Interface changes in an antibody Fv designed against a DUF1797 protein

The starting design was an antibody Fv seated on a largely helical face of a DUF1797 domain-containing protein from Bacillales. All structures and outcomes described here were computed predictions, and none was measured experimentally.

Target: MSQLMGIIQRLKTLQEQDQSGEVPSRFFELNGKRVCQVKYFGTNDTFELEVYDKDQKPQKYPFDNIDMTAIEIYELLQEENNNQA

Starting design: VH: EVQLQESGPSLVKPSQTLSLTCSVTGDSVSKDLWSWIRKFPGNKLEYMGYITSAGYVGYHPSLKSRISITRDTSKNQHYLQLSSVTTEDTATYYCANLLDPYWGEGTLVTVSA VL: DIVLTQSPATLSVTPGDSVSLSCRASQSVEIFLHWYQQKSHESPRLLIKYASRLESGIPSRFSGSGSGTDFTLSINSVETEDFGMYFCQQDDNDPLTFGGGTKLEIK

Modelled complex:
């Protein structure tokens, strides 16, 4: 998986998407397994990270900083990579 | 308007540590990702590394044993240190934010005995 | 490291000609390929981001295309101000890398 810069660039593309329709969003996956989904809310320049848990409902976390969002996604992907190894 | 200014010595002797400062105005060092890039004689560009708004660093693998990127948010500056330099480290050094982007003017550092 | 191979190394043209510059990546970088121009004694200037998106303030004679491993920067009707170096850069995978550059010069 591309490291932190690749994740940051994917978040940047959400910020640059047309905001007039559905909320821009993107899944992050590892080997076909969805690890999280990120949404970008342009009105207040925030990201919402939805983390999948096999036990129950996904957990949602807000971020107002693209770097912090990317770091959390990176860590989730690294955890998943370790679990699949 | 965002402005970046590199500063530091223009001449460094082999085996010494090259130390440069990037001073940022019009933006906050704590809010963005900041990078160092160098351009060798012959127009080859090398991405050296970055420091994120959270303070995480990433370095080019070939430099990892010799490079340090740090910041001082109270001075709105970030720094490059490259230890054990040789003449092959002679280059123009730029600080930049590659995401917006903004580039400094660049500073030529010559490594010579 | 992802190697970006630019060709040709030098391209000699007359103003008014249309040209294409190539950048090939050693592995897929999806759309995370950007084009910079650097004139003598200046800092690099971003022209195209995400393979094909023209940066604000850049003349429309510049365009980009491609995805994956093969990318092209096109200049329709080169103007005298366009002469200089052109670099591609990827940030899909760490470390970030630049291509070796194409020099666009007057014939």
């Amino acid at each position: 998986m591309s490291q932190l810069m690749g994740i940051i660039q994917r978040l940047k593309t959400l910020q640059e998407q047309d905001q007039s329709g559905e909320v821009p969003s993107r899944f992050f996956e590892l080997n076909g397994k969805r690890v999280c989904q990120v949404k970008y809310f342009g009105t207040n320049d925030t990201f919402e990270l939805e983390v999948y848990d096999k036990d129950q409902k996904p957990q949602k976390y807000p971020f107002d900083n693209i770097d912090m969002t990317a770091i959390e996604i990176y860590e989730l992907l690294q955890e998943e990579n370790n679990n699949q190894a | 308007e965002v402005q970046l200014q590199e500063s530091g010595p223009s001449l460094v002797k082999p085996s010494q540590t090259l130390s440069l400062t990037c001073s940022v105005t019009g933006d906050s060092v704590s809010k963005d990702l900041w990078s160092w890039i160098r351009k060798f004689p012959g127009n080859k560009l090398e991405y050296m590394g970055y420091i994120t708004s959270a303070g995480y660093v990433g370095y080019h693998p070939s430099l990892k044993s010799r490079i340090s990127i740090t910041r001082d948010t109270s001075k709105n500056q970030h720094y490059l240190q490259l230890s054990s330099v040789t003449t092959e480290d002679t280059a123009t050094y730029y600080c930049a934010n590659l995401l917006d982007p903004y580039w400094g003017e660049g500073t030529l550092v010559t490594v010579s005995a | 490291d992802i190697v970006l191979t630019q060709s040709p190394a030098t391209l000699s043209v007359t103003p008014g000609d249309s040209v294409s510059l190539s950048c090939r990546a050693s592995q897929s970088v999806e759309i995370f390929l950007h084009w910079y121009q650097q004139k003598s004694h200046e800092s690099p200037r971003l022209l195209i981001k995400y393979a094909s998106r023209l940066e604000s303030g850049i003349p429309s004679r510049f365009s980009g295309s491609g995805s994956g491993t093969d990318f092209t920067l096109s200049i329709n009707s080169v103007e005298t101000e366009d002469f200089g170096m052109y670099f591609c850069q990827q940030d899909d995978n760490d470390p970030l890398t630049f291509g070796g550059g194409t020099k666009l010069e007057i014939k």

Binder residues are marked HC (heavy chain) or LC (light chain) and numbered sequentially along each chain; unmarked residues are the target's. The LC lay along the target's first helix, surrounding Q9 with hydrogen bonds and forming salt bridges to R10 and E16. The HC covered a hydrophobic patch of L4, M5, I8, M68 and I71, and hydrogen-bonded to N65 and D67. Each variant was built on the best design so far, the incumbent, and compared with it.

1. LC F32L, LC Y50R and LC D94S decreased predicted affinity sharply. LC R50 kept the hydrogen bond to Q9 and paired with E16, but lost the tyrosine's packing against Q9 and T13. LC S94 gave up M5, while LC L32 still met Q9 and R10. The added polar contacts may not have repaid the lost packing.

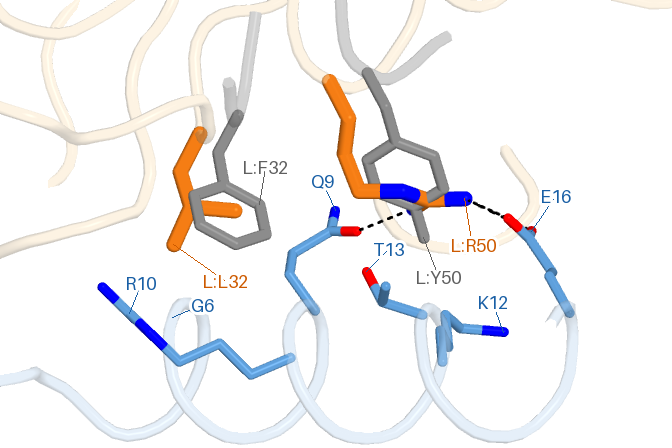
LC Y50R and LC F32L near Q9, R10, T13 and E16, with old side chains gray, new ones orange and target residues blue. Only one of the repeated predictions is pictured each time, with dashes for its possible hydrogen bonds; a bond that most other predictions lack is treated as absent in the text.

2. With HC L33F, LC Y50N and LC D94Y, the variant scored far below the incumbent. It could not be placed reliably, so its contacts were unknown. HC L33 and LC D94 had both touched M5, where two added rings might have caused crowding.

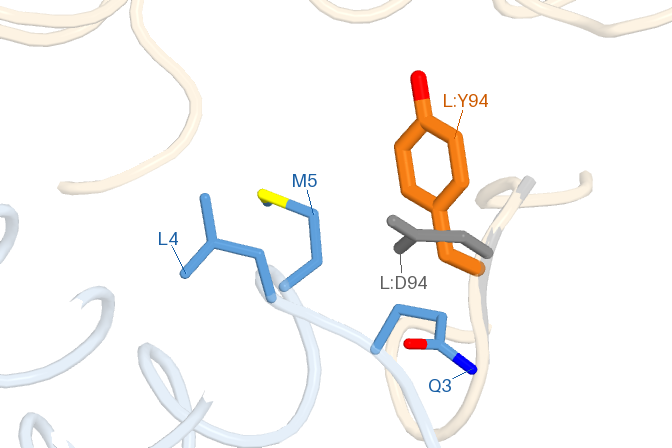
LC D94Y, overlaid on the earlier design's pose, beside Q3, L4 and M5.

3. HC D32L, LC H34Q and LC Y50S lowered predicted affinity. Both original LC residues had hydrogen-bonded to Q9, and neither replacement held a stable target contact. HC residue 32 only grazed D67 in either form, so the losses around Q9 seemed the likelier cause.

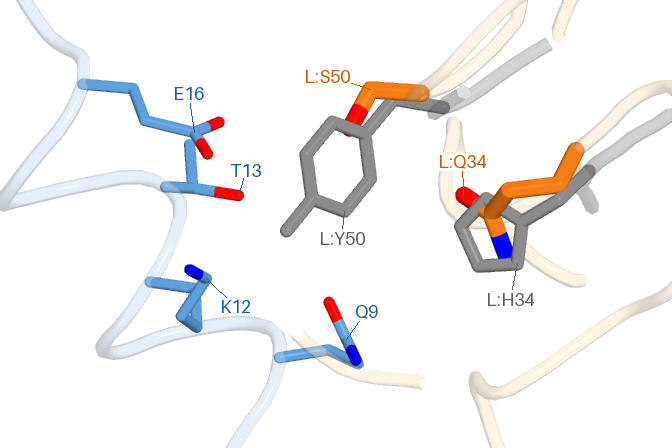
LC Y50S and LC H34Q with Q9, K12, T13 and E16.

4. Combining HC Y56D, LC Y50M and LC D92G gave a large decrease in predicted affinity. No dependable binding geometry emerged to explain it. The changes removed rings that had rested on I71 and on Q9 and T13, as well as a carboxylate paired with R10.

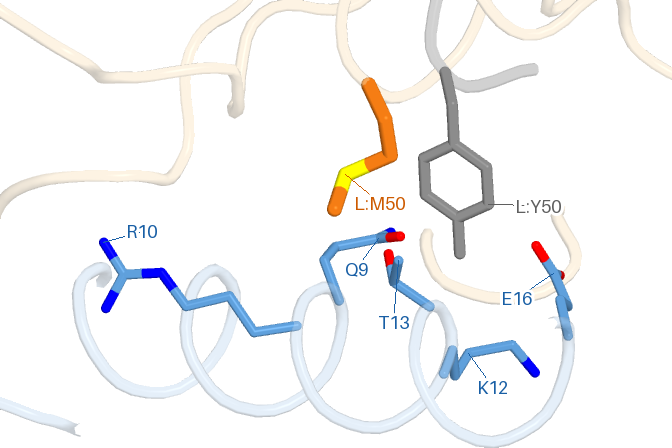
LC Y50M near Q9, T13 and E16.

5. HC D32S, LC N93S and LC D94E increased predicted affinity and were carried forward. One methylene longer than aspartate, LC E94 retained packing on Q3 and M5 and hydrogen-bonded to the backbone of L4 and M5. Free backbone amides at the start of a helix suit a carboxylate, making this a plausible source of the gain, although it was not tested alone. Both serines made only marginal contact.

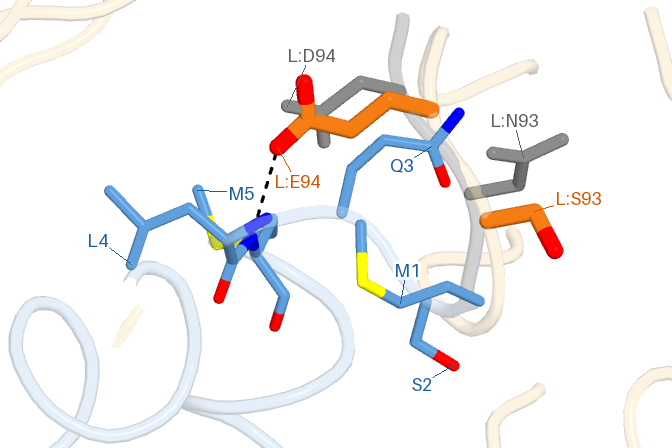
LC D94E and LC N93S beside target residues M1 to M5.

6. The variant bearing HC A54P, HC D100Y and LC Y50W scored above the incumbent and replaced it. HC P54 reached I71 as well as M68. LC W50 preserved the Q9 hydrogen bond while its larger ring spread over K12, T13 and E16. Either extension of packing could have helped; HC residue 100 had no persistent contact before or after.

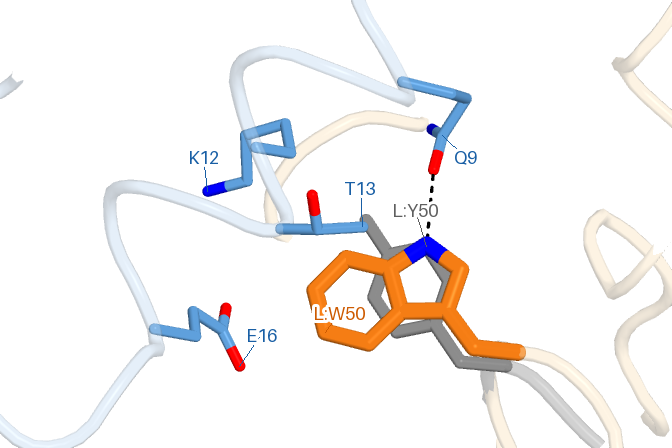
LC Y50W with Q9, K12, T13 and E16.

7. After HC S53V, HC Y56W and LC E94N, predicted affinity decreased. Lacking a hydroxyl, HC V53 traded hydrogen bonds to N65 and D67 for packing, and LC N94 bonded to the backbone of S2 instead of L4 and M5. A new contact between HC W56 and Y74 apparently did not compensate.

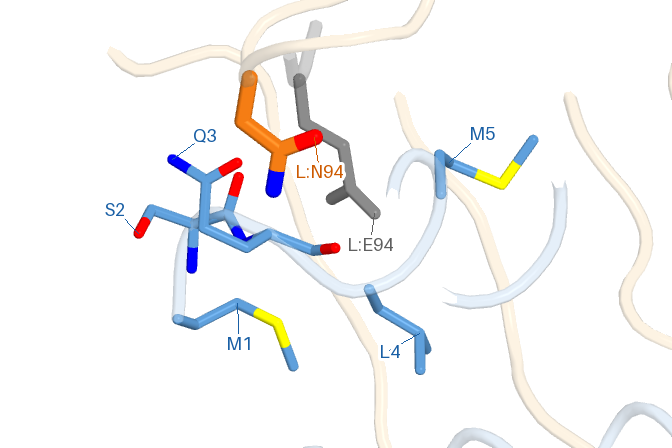
LC E94N beside S2, Q3, L4 and M5.

8. HC S32H, HC P54A and LC S93N left predicted affinity essentially unchanged, and the incumbent was kept. HC A54 lost the proline's contact with I71, LC N93 gained a hydrogen bond to Q3, and HC H32 stayed peripheral. These differences may have been minor or may have cancelled.

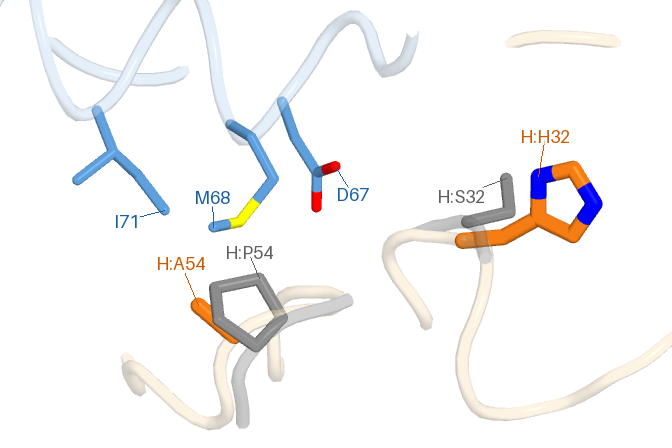
HC P54A and HC S32H near D67, M68 and I71.

9. HC S53Y, HC P54L and LC D91S together scored below the incumbent. HC L54 and LC S91 reproduced their predecessors' contacts, but HC Y53 merely brushed D67, without the serine's hydrogen bonds. This suggested that a bulky ring fitted poorly beside N65 and D67.

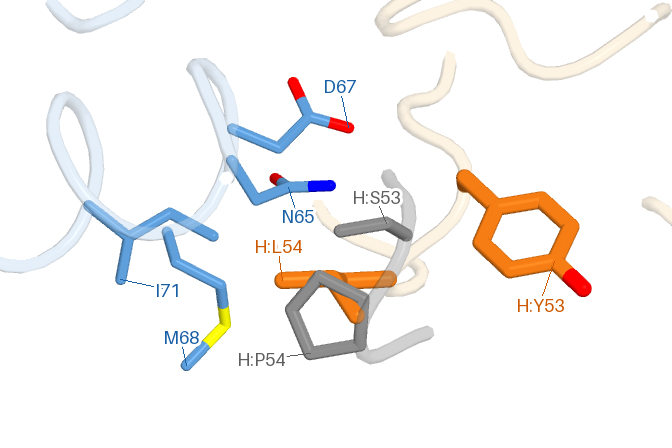
HC S53Y and HC P54L with N65, D67, M68 and I71.

10. HC L33D, HC T52N and LC F32Y reduced predicted affinity. HC D33 replaced hydrophobic contact with M5 by a negative charge close to D67, probably a repulsive arrangement. HC residue 52 shifted from I71 to D67, whereas LC Y32 lay against Q9 and R10 as phenylalanine had.

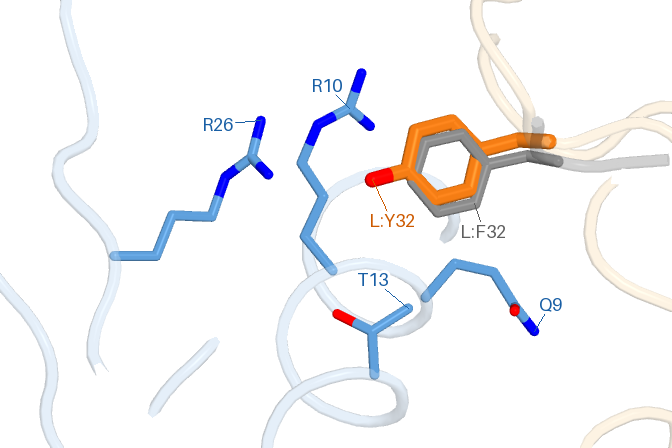
LC F32Y near Q9, R10, T13 and R26.

11. With HC S32A, LC R53K and LC D92Y, predicted affinity fell steeply. R10 lost its salt bridges to both LC D92 and LC E30, and the new tyrosine hardly reached it. LC K53 still paired with E16, though without the arginine's bond to its backbone, and HC A32 remained marginal. Leaving R10 unpaired was probably the main cost.

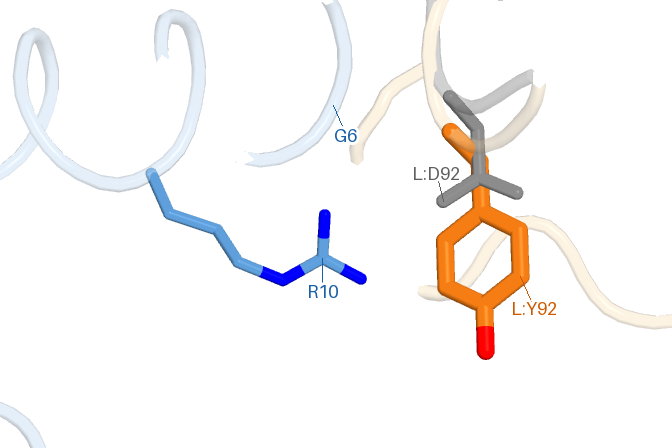
LC D92Y beside G6 and R10.

12. HC Y50L, LC D91S and LC D92H put the variant far below the incumbent. Its placement was too uncertain to assign contacts. The original residues had engaged L4 and M5, Q9, and R10, respectively, so several anchors may have weakened at once.

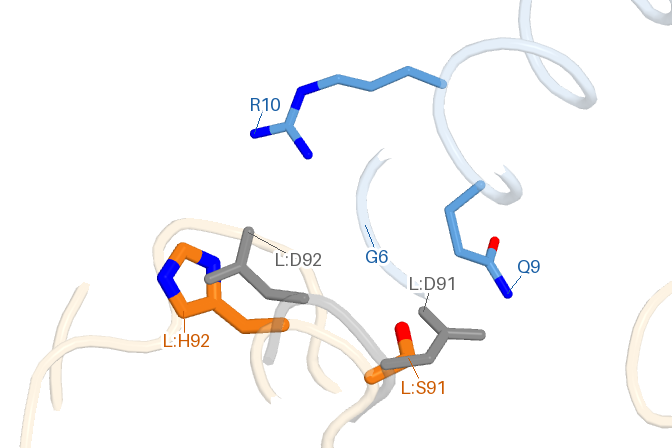
LC D91S and LC D92H with G6, Q9 and R10.

13. Introducing HC T52V, HC L99K and LC S93D decreased predicted affinity. HC K99 left I8 for K12 and formed a salt bridge with D67, which HC V52 also touched; LC D93 stayed at the rim. Meanwhile, HC S53 lost its hydrogen bonds to N65 and D67. The new charge pair may have come at the expense of better interactions.

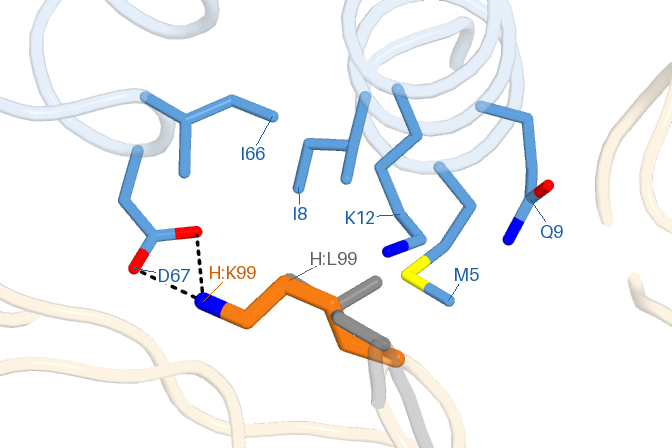
HC L99K near I8, K12 and D67.

14. HC L98I, LC W50Y and LC L96V raised predicted affinity, giving a new incumbent. HC I98 reached M5, where leucine had made no lasting contact, and LC V96 stayed against the same methionine. The restored LC Y50 packed against Q9, as HC L99 now did. Closer enclosure of M5 and Q9 could explain the gain, but the changes were not separated.

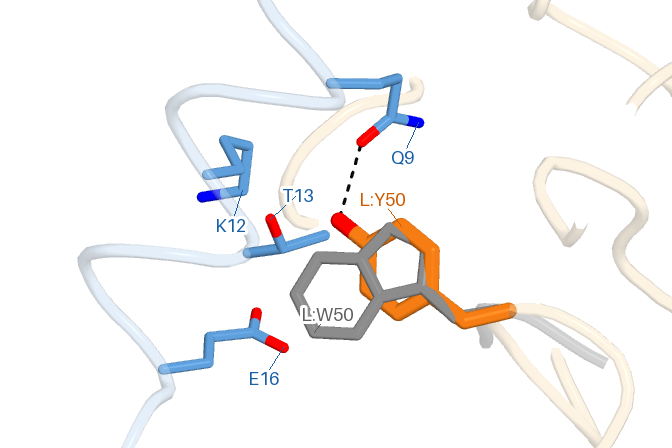
LC W50Y with Q9, K12, T13 and E16.

15. HC K31R, HC S53A and LC D91T scored about level with the incumbent and were not retained. HC A53 kept the backbone bond to D67 but lost N65, which the backbone of HC R31 picked up, perhaps in compensation. LC T91 held Q9 but not G6, and LC Y50 lost its Q9 contacts without evident net cost.

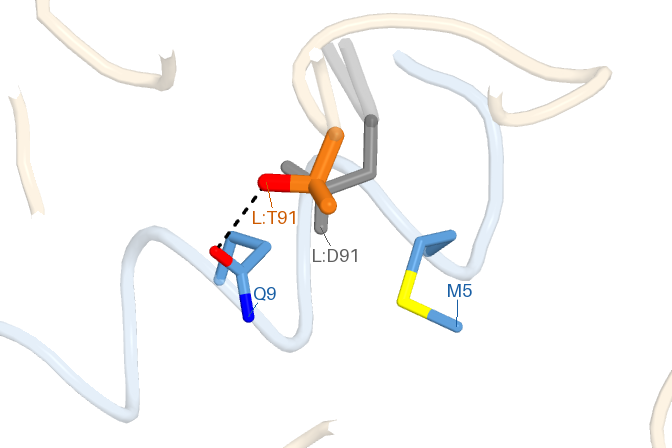
LC D91T beside M5 and Q9.

Variant 14 was the best overall, with predicted affinity far above that of the starting design. It carried HC D32S, HC A54P, HC L98I, HC D100Y, LC N93S, LC D94E and LC L96V, and its interface was modelled with confidence.

Final design: VH: EVQLQESGPSLVKPSQTLSLTCSVTGDSVSKSLWSWIRKFPGNKLEYMGYITSPGYVGYHPSLKSRISITRDTSKNQHYLQLSSVTTEDTATYYCANILYPYWGEGTLVTVSA VL: DIVLTQSPATLSVTPGDSVSLSCRASQSVEIFLHWYQQKSHESPRLLIKYASRLESGIPSRFSGSGSGTDFTLSINSVETEDFGMYFCQQDDSEPVTFGGGTKLEIK

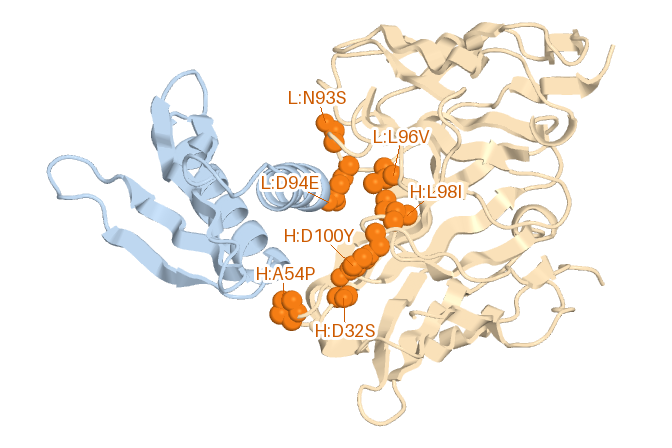
The final complex, with the target pale blue, the binder pale orange and side chains differing from the start as orange spheres.

Because changes were always made together, preferences at single positions remained inferences. The predictions favored hydrophobic side chains around L4, M5 and I8 (HC L33, HC Y50, HC I98, HC L99 and LC V96) and over M68 and I71 (HC P54 and HC Y56). They also favored glutamate at LC 94 for the start of the helix, tyrosine or tryptophan at LC 50 and a small polar residue at LC 91 for Q9, and a small residue at HC 53 beside D67. Complementary charges completed the site, with LC E30 and LC D92 facing R10, and LC K49 and LC R53 facing E16. The changes to avoid appeared to be removal of the LC 92 carboxylate or the LC 50 ring, added bulk at HC 53, and charge in place of leucine at HC 33 or HC 99.